# Single mutations in a helical minibinder against a SnoaL-like protein

The target is a SnoaL-like domain-containing protein.

Target sequence: MDDLTLPAAIAAFITATNAADSDQFVAQFTPDAVLDDWGTTYNGPTEIAKWNQTDNIGKQSHFELEDFTQDNAMTWTVQLNVTGNGFNGTSPFRMTIKDDLLVRVEILPD

Its site combines a loop bearing Trp38 and Gly39, a helical edge at Thr54 and Asp55, and the stretch from Gly86 to Pro92, with Asp37, Lys59 and Asp110 contributing further charges. The 85-residue binder meets this surface with its second and third helices.

Starting binder sequence: SAKAKRIGRQIMGHVRKALDILALADDGRFPLEDVAREAKWAVMAASSLLRTNSFSDRRRLRELQRAVREAYDGYMALLERIRAQ

All structures and binding changes are computed, reflecting a model's assessment of each variant's interface rather than any measurement. Each trial mutates one binder residue in the baseline, the best design so far.

## Trial 1: Ser48 to Asn

Mutating Ser48 to Asn, in helix 2, gives a much poorer predicted binder. The serine lies against target Phe87 and Gly89 and hydrogen-bonds to the Thr90 backbone, whereas the variant cannot be placed reliably. This close approach probably leaves little room for a larger side chain.

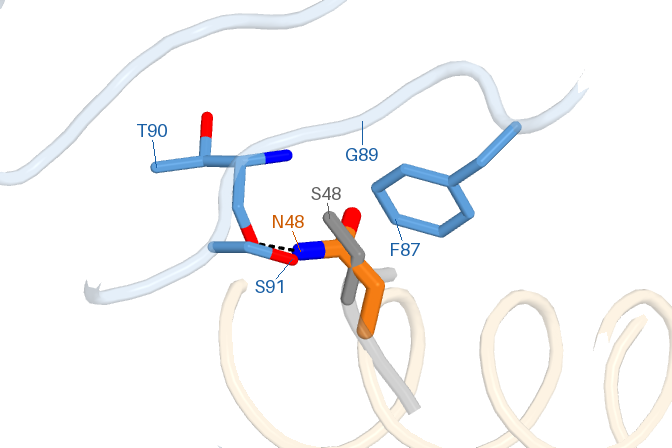
Binder Ser48 to Asn near target Phe87, Gly89 and Thr90, with the old side chain gray, the new one orange and target residues blue. Here and below, any dashes link polar atoms that lie close in one sampled model; the text follows the consensus of the predictions, so the two can differ.

## Trial 2: Tyr72 to Lys

Tyr72 to Lys, in helix 3, is predicted to be beneficial. Lysine preserves the tyrosine's packing against target Trp38 and adds a salt bridge to Asp110. Its long aliphatic stem and charged tip appear well suited to an aromatic ring with an acid nearby. Lys72 enters the baseline.

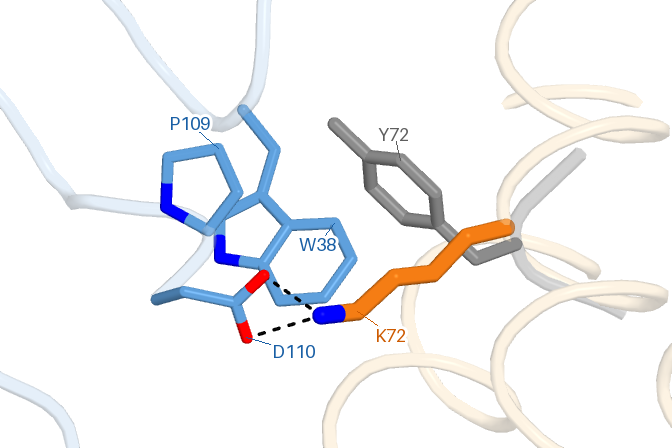
Binder Tyr72 to Lys beside target Trp38, Pro109 and Asp110.

## Trial 3: Ala45 to Glu

The mutation Ala45 to Glu, in helix 2, is predicted to be neutral. Alanine only grazes target Phe87 and Asn88, while glutamate rests on Phe87 and hydrogen-bonds to the Asn88 backbone. Contacts from binder Arg37 and Trp41 to target Asp55 are lost, perhaps cancelling the gain. The baseline retains Ala45.

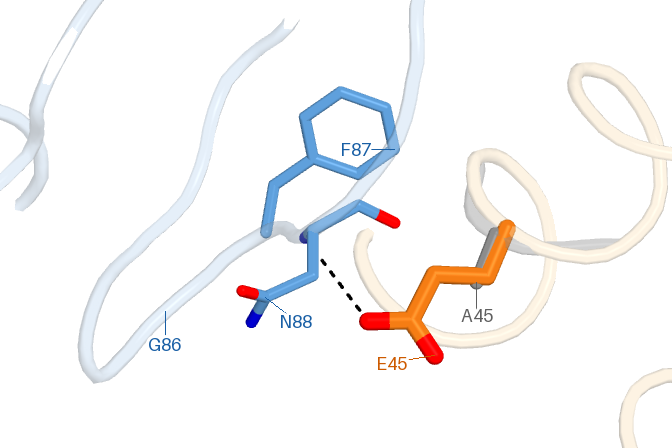
Binder Ala45 to Glu beside target Gly86, Phe87 and Asn88.

## Trial 4: Leu79 to Gln

Leu79 to Gln, in helix 3, is predicted to be strongly deleterious. Leucine covers target Gly39, and with glutamine the binding mode becomes uncertain. Glycine exposes the loop backbone, which a nonpolar side chain may cover more favorably than an amide does.

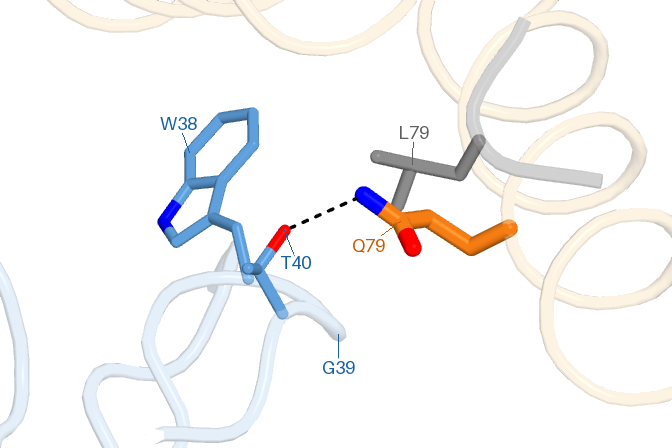
Binder Leu79 to Gln near target Trp38, Gly39 and Thr40.

## Trial 5: Met44 to Pro

With Met44 to Pro, in helix 2, the design is a far poorer predicted binder. Methionine spans target Trp38 and Phe87, but the variant has no dependable placement. Proline probably both removes this hydrophobic link and distorts the helix.

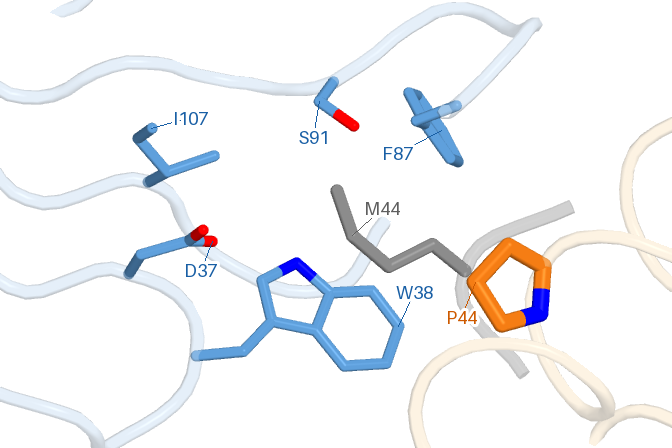
Binder Met44 to Pro near target Trp38, Phe87 and Ile107.

## Trial 6: Tyr75 to Asn

Tyr75 to Asn, in helix 3, yields a poorer predicted binder. Tyrosine packs against target Trp38 and hydrogen-bonds to its backbone; asparagine, presumably too short, makes no lasting contact. Binder Lys40, Trp41 and Ser48 also lose contacts, suggesting that the ring helps seat the neighboring helix.

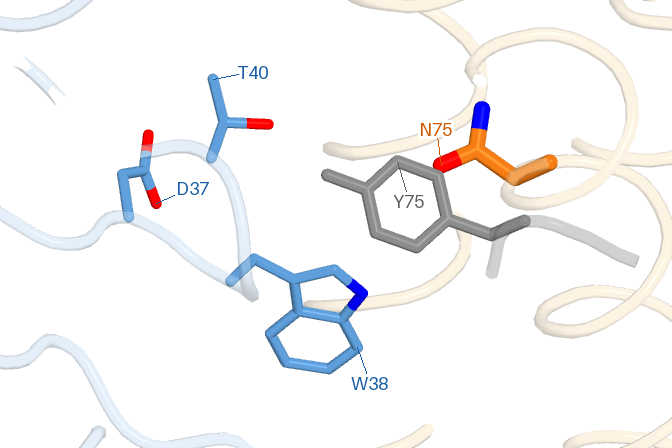
Binder Tyr75 to Asn near target Asp37, Trp38 and Thr40.

## Trial 7: Arg51 to Gln

Changing Arg51 to Gln, in helix 2, is predicted to be highly deleterious. Arginine hydrogen-bonds to the backbone of target Thr90, and the glutamine variant finds no well-defined position. Glutamine can also donate hydrogen bonds, so the missing feature may be reach or positive charge.

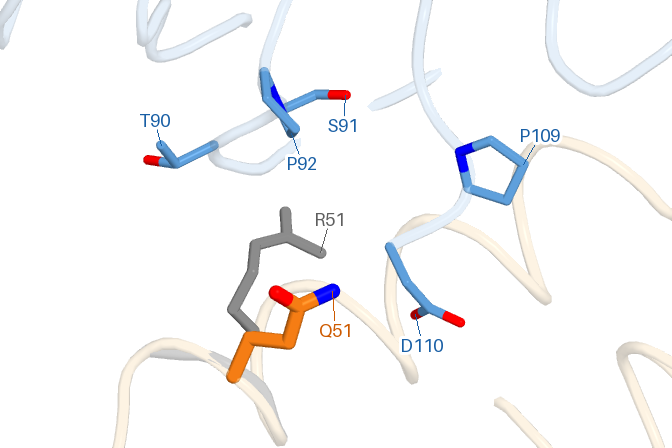
Binder Arg51 to Gln, overlaid on the baseline pose, near target Thr90, Pro92 and Asp110.

## Trial 8: Val43 to Thr

Val43 to Thr, in helix 2, makes a better predicted binder. These similarly shaped, branched residues both lie against target Trp38. Threonine replaces a methyl with a hydroxyl but forms no new bond to the target, so the contacts leave the gain unexplained. Thr43 is carried forward.

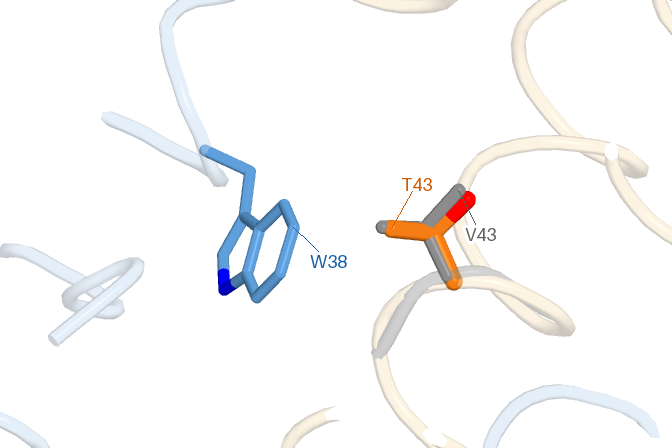
Binder Val43 to Thr beside target Trp38.

## Trial 9: Lys40 to Asn

Lys40 to Asn, in helix 2, is predicted to be severely deleterious. Lysine lies along target Asp37 and Trp38 and forms salt bridges with Asp37 and Asp55. The variant's placement is unreliable, plausibly because a short, neutral amide cannot link these acids.

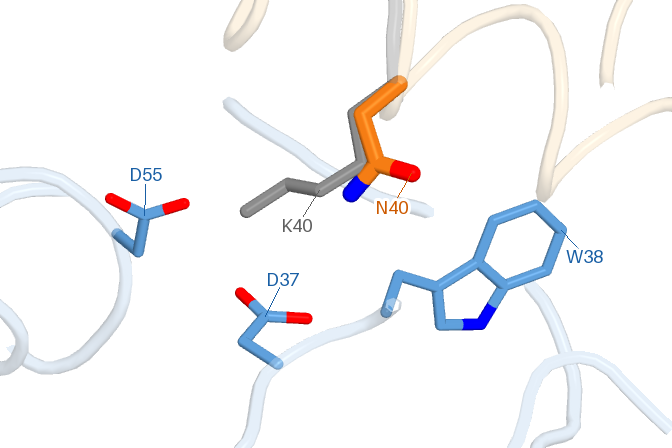
Binder Lys40 to Asn, overlaid on the baseline pose, near target Asp37, Trp38 and Asp55.

## Trial 10: Arg51 to Val

A much poorer predicted binder results from Arg51 to Val. The hydrogen bond to target Thr90 disappears, and valine makes no persistent contact. Binder Ser47 gains a hydrogen bond to the target Pro109 backbone, but binder Arg37 loses its salt bridge to target Asp55. As with glutamine, lost length and charge are likely causes.

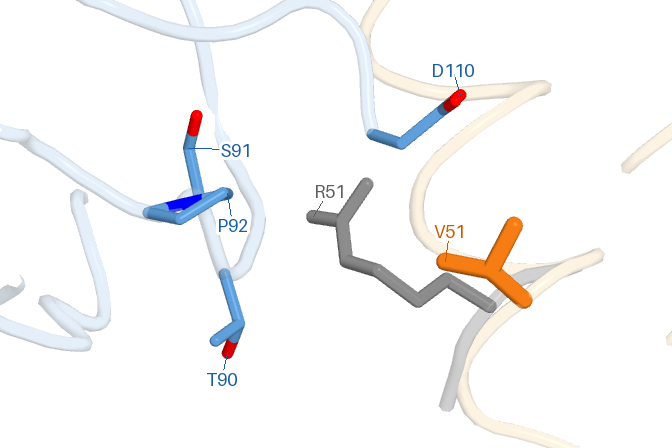
Binder Arg51 to Val near target Thr90, Pro92 and Asp110.

## Trial 11: Trp41 to Phe

Trp41 to Phe, in helix 2, is predicted to be beneficial. Phenylalanine keeps the packing against target Asp55, Lys59, Gly86 and Phe87 but gives up the indole hydrogen bond to Asp55. Binder Tyr75 also loses its hydrogen bond to the target Trp38 backbone. The smaller ring may fit more comfortably, although the contacts alone do not account for the gain. Phe41 joins the baseline.

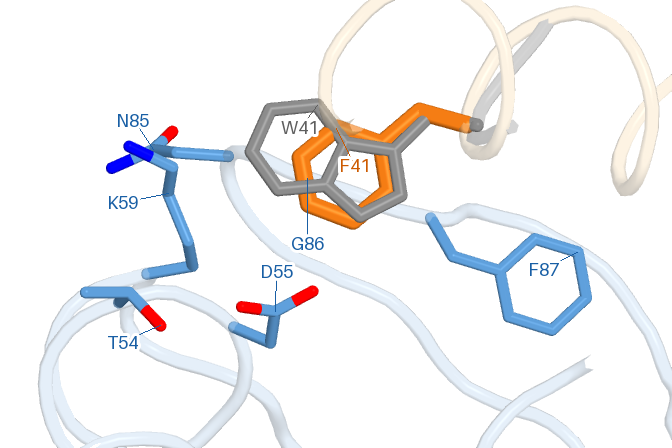
Binder Trp41 to Phe among target Asp55, Lys59, Gly86 and Phe87.

## Trial 12: Lys40 to Asp

The Lys40 to Asp variant is a far poorer predicted binder. Where lysine pairs with target Asp37 and Asp55, aspartate leaves the complex poorly defined. Repulsion may contribute, but the result with neutral asparagine suggests that losing the long, positive side chain is enough.

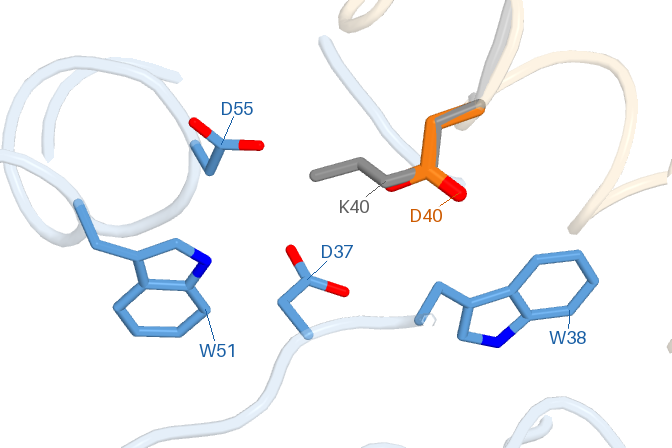
Binder Lys40 to Asp, overlaid on the baseline pose, near target Asp37, Trp38 and Asp55.

## Trial 13: Met44 to Trp

Met44 to Trp is predicted to be strongly deleterious. Tryptophan retains contact with target Trp38 and Phe87 and extends to Val82, Asn88, Ser91 and Ile107. Meanwhile, target Phe87 gains contact with binder Lys40 and loses it with binder Ser48. Despite its wider footprint, the rigid ring may shift a helix that flexible methionine lets sit properly.

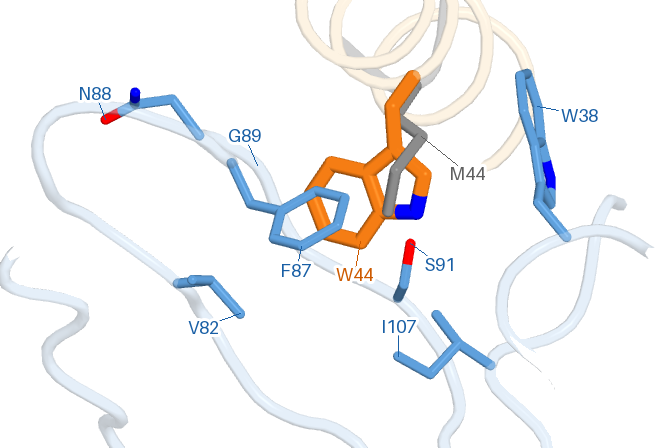
Binder Met44 to Trp among target Trp38, Val82, Phe87, Ser91 and Ile107.

## Trial 14: Arg37 to Ile

Replacing Arg37 with Ile, in helix 2, produces a poorer predicted binder. Arginine rests on target Thr54 and Asp55 and forms a salt bridge with the latter, whereas isoleucine only brushes Thr54. A new hydrogen bond from binder Ser47 to the target Pro109 backbone apparently does not compensate.

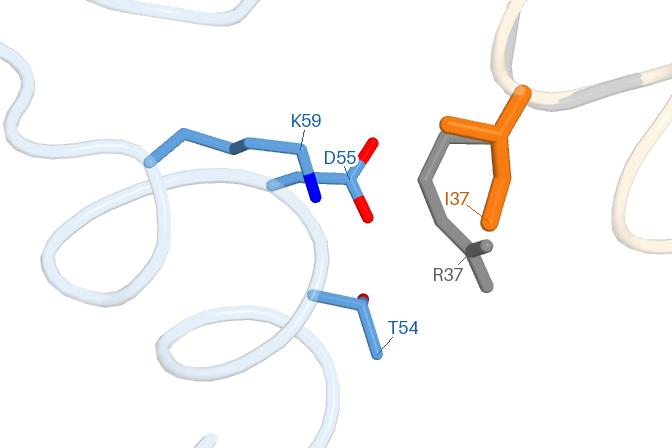
Binder Arg37 to Ile near target Thr54, Asp55 and Lys59.

## Trial 15: Arg37 to Glu

Arg37 to Glu is predicted to be highly deleterious. Glutamate forms a salt bridge with target Lys59 but puts a negative charge beside Asp55, arginine's former partner. This repulsion could explain why reversing the charge costs more than removing it with isoleucine.

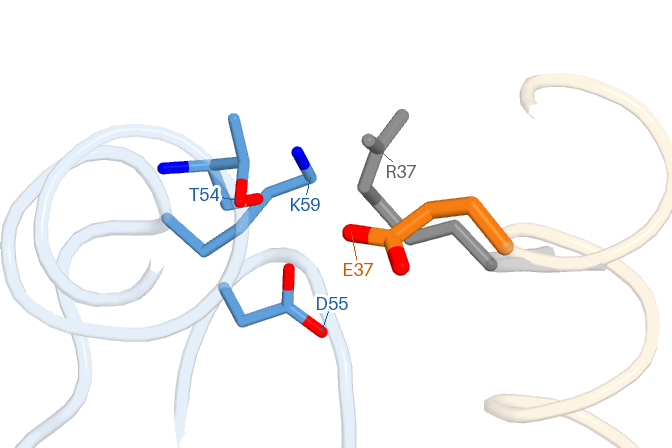
Binder Arg37 to Glu near target Thr54, Asp55 and Lys59.

## Trial 16: Lys40 to Asn

Lys40 to Asn, now in the baseline containing Phe41, again gives a much poorer predicted binder. Without the lysine's salt bridges to target Asp37 and Asp55, the binding mode is once more uncertain. The neighboring phenylalanine does not seem to relieve the need for this charge.

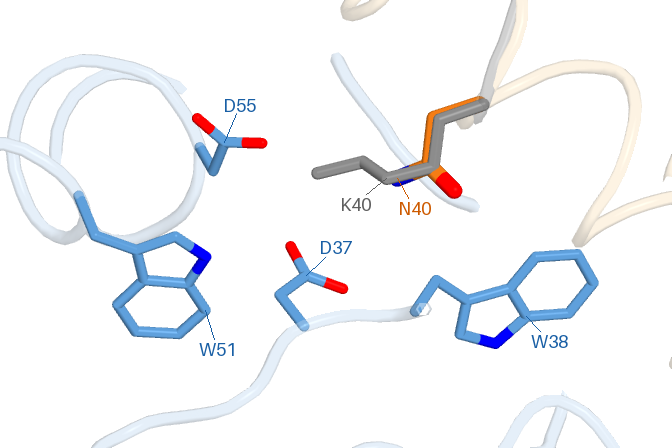
Binder Lys40 to Asn, overlaid on the baseline pose, near target Asp37, Trp38, Trp51 and Asp55.

## Trial 17: Arg51 to Pro

For Arg51 to Pro, the predicted effect is severely deleterious. Proline makes no sustained target contact, and the target Thr90 backbone loses its hydrogen bonds with both positions 48 and 51 of the binder. Helix distortion may contribute, but the glutamine and valine results point to the loss of arginine itself.

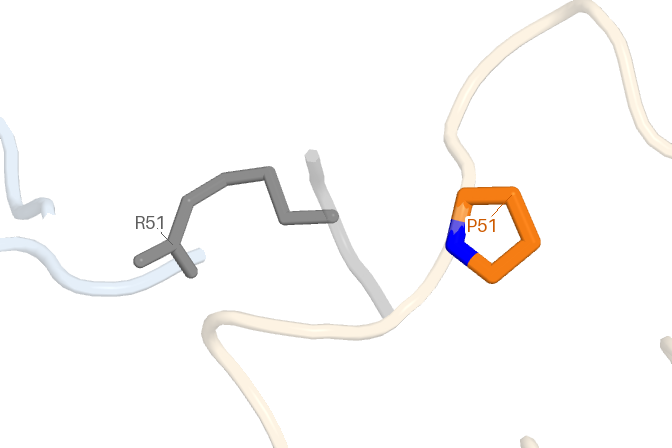
Binder Arg51 to Pro, with the baseline binder overlaid on the new pose and no target residue close enough to draw.

## Trial 18: Lys72 to Phe

Lys72 to Phe gives a poorer predicted binder. The ring lies against target Trp38 and Pro109, and binder Tyr75 regains its hydrogen bond to the Trp38 backbone, but the salt bridge to Asp110 is lost. Lysine thus outperforms both aromatic residues tried here, probably through charge pairing.

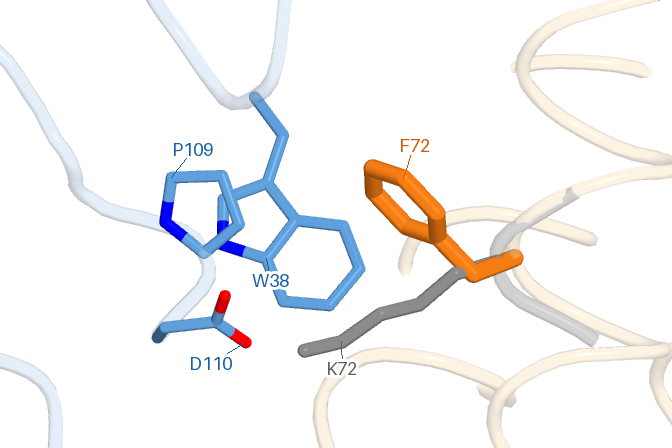
Binder Lys72 to Phe beside target Trp38, Pro109 and Asp110.

## Trial 19: Ser48 to Tyr

Ser48 to Tyr is predicted to be strongly deleterious. Tyrosine packs against target Phe87, Gly89 and Thr90 but loses the serine's hydrogen bond to the Thr90 backbone. Binder Tyr75 gains hydrogen bonds to target Thr40 and the Trp38 backbone, apparently without making up the loss. As with asparagine, the side chain is probably too large.

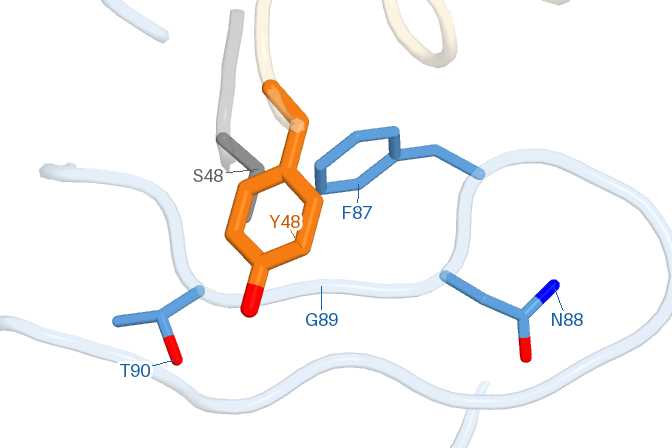
Binder Ser48 to Tyr beside target Phe87, Gly89 and Thr90.

## The final design and what the target favors

The best design combines Tyr72 to Lys, Val43 to Thr and Trp41 to Phe. It is a much better predicted binder than the starting design, and its interface is modelled with confidence.

Final binder sequence: SAKAKRIGRQIMGHVRKALDILALADDGRFPLEDVAREAKFATMAASSLLRTNSFSDRRRLRELQRAVREAKDGYMALLERIRAQ

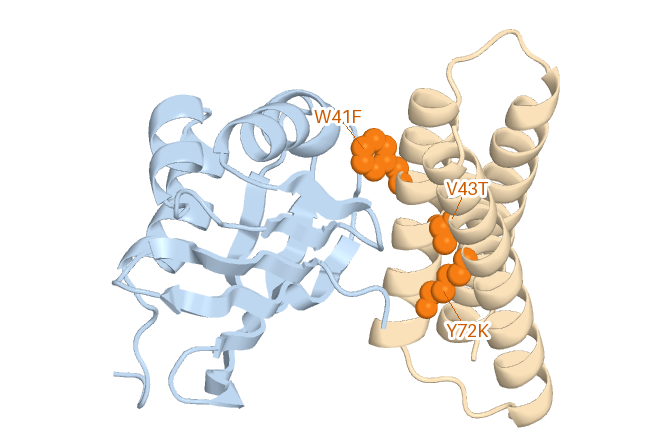
The final complex, with the target pale blue, the binder pale orange and side chains that differ from the start shown as orange spheres.

The predictions favor long, positive side chains facing the target's acids: binder Arg37 at Asp55, Lys40 between Asp37 and Asp55, and Lys72 at Asp110. Along the target's Thr90 backbone, they favor a small hydrogen-bonding serine at binder position 48 and a long arginine at 51.

The packing is organized around target Trp38 and Phe87. Here the predictions favor flexible Met44 between the rings, Thr43 and aromatic Tyr75 against Trp38, and the compact ring of Phe41 against Phe87, with nonpolar Leu79 covering target Gly39.

On the binder, they disfavor neutral or acidic replacements at 37 and 40, uncharged replacements at 51 and 72, amides at 75 and 79, proline in the contacting part of helix 2, and added bulk at 44 or 48, even where that bulk touches more of the target.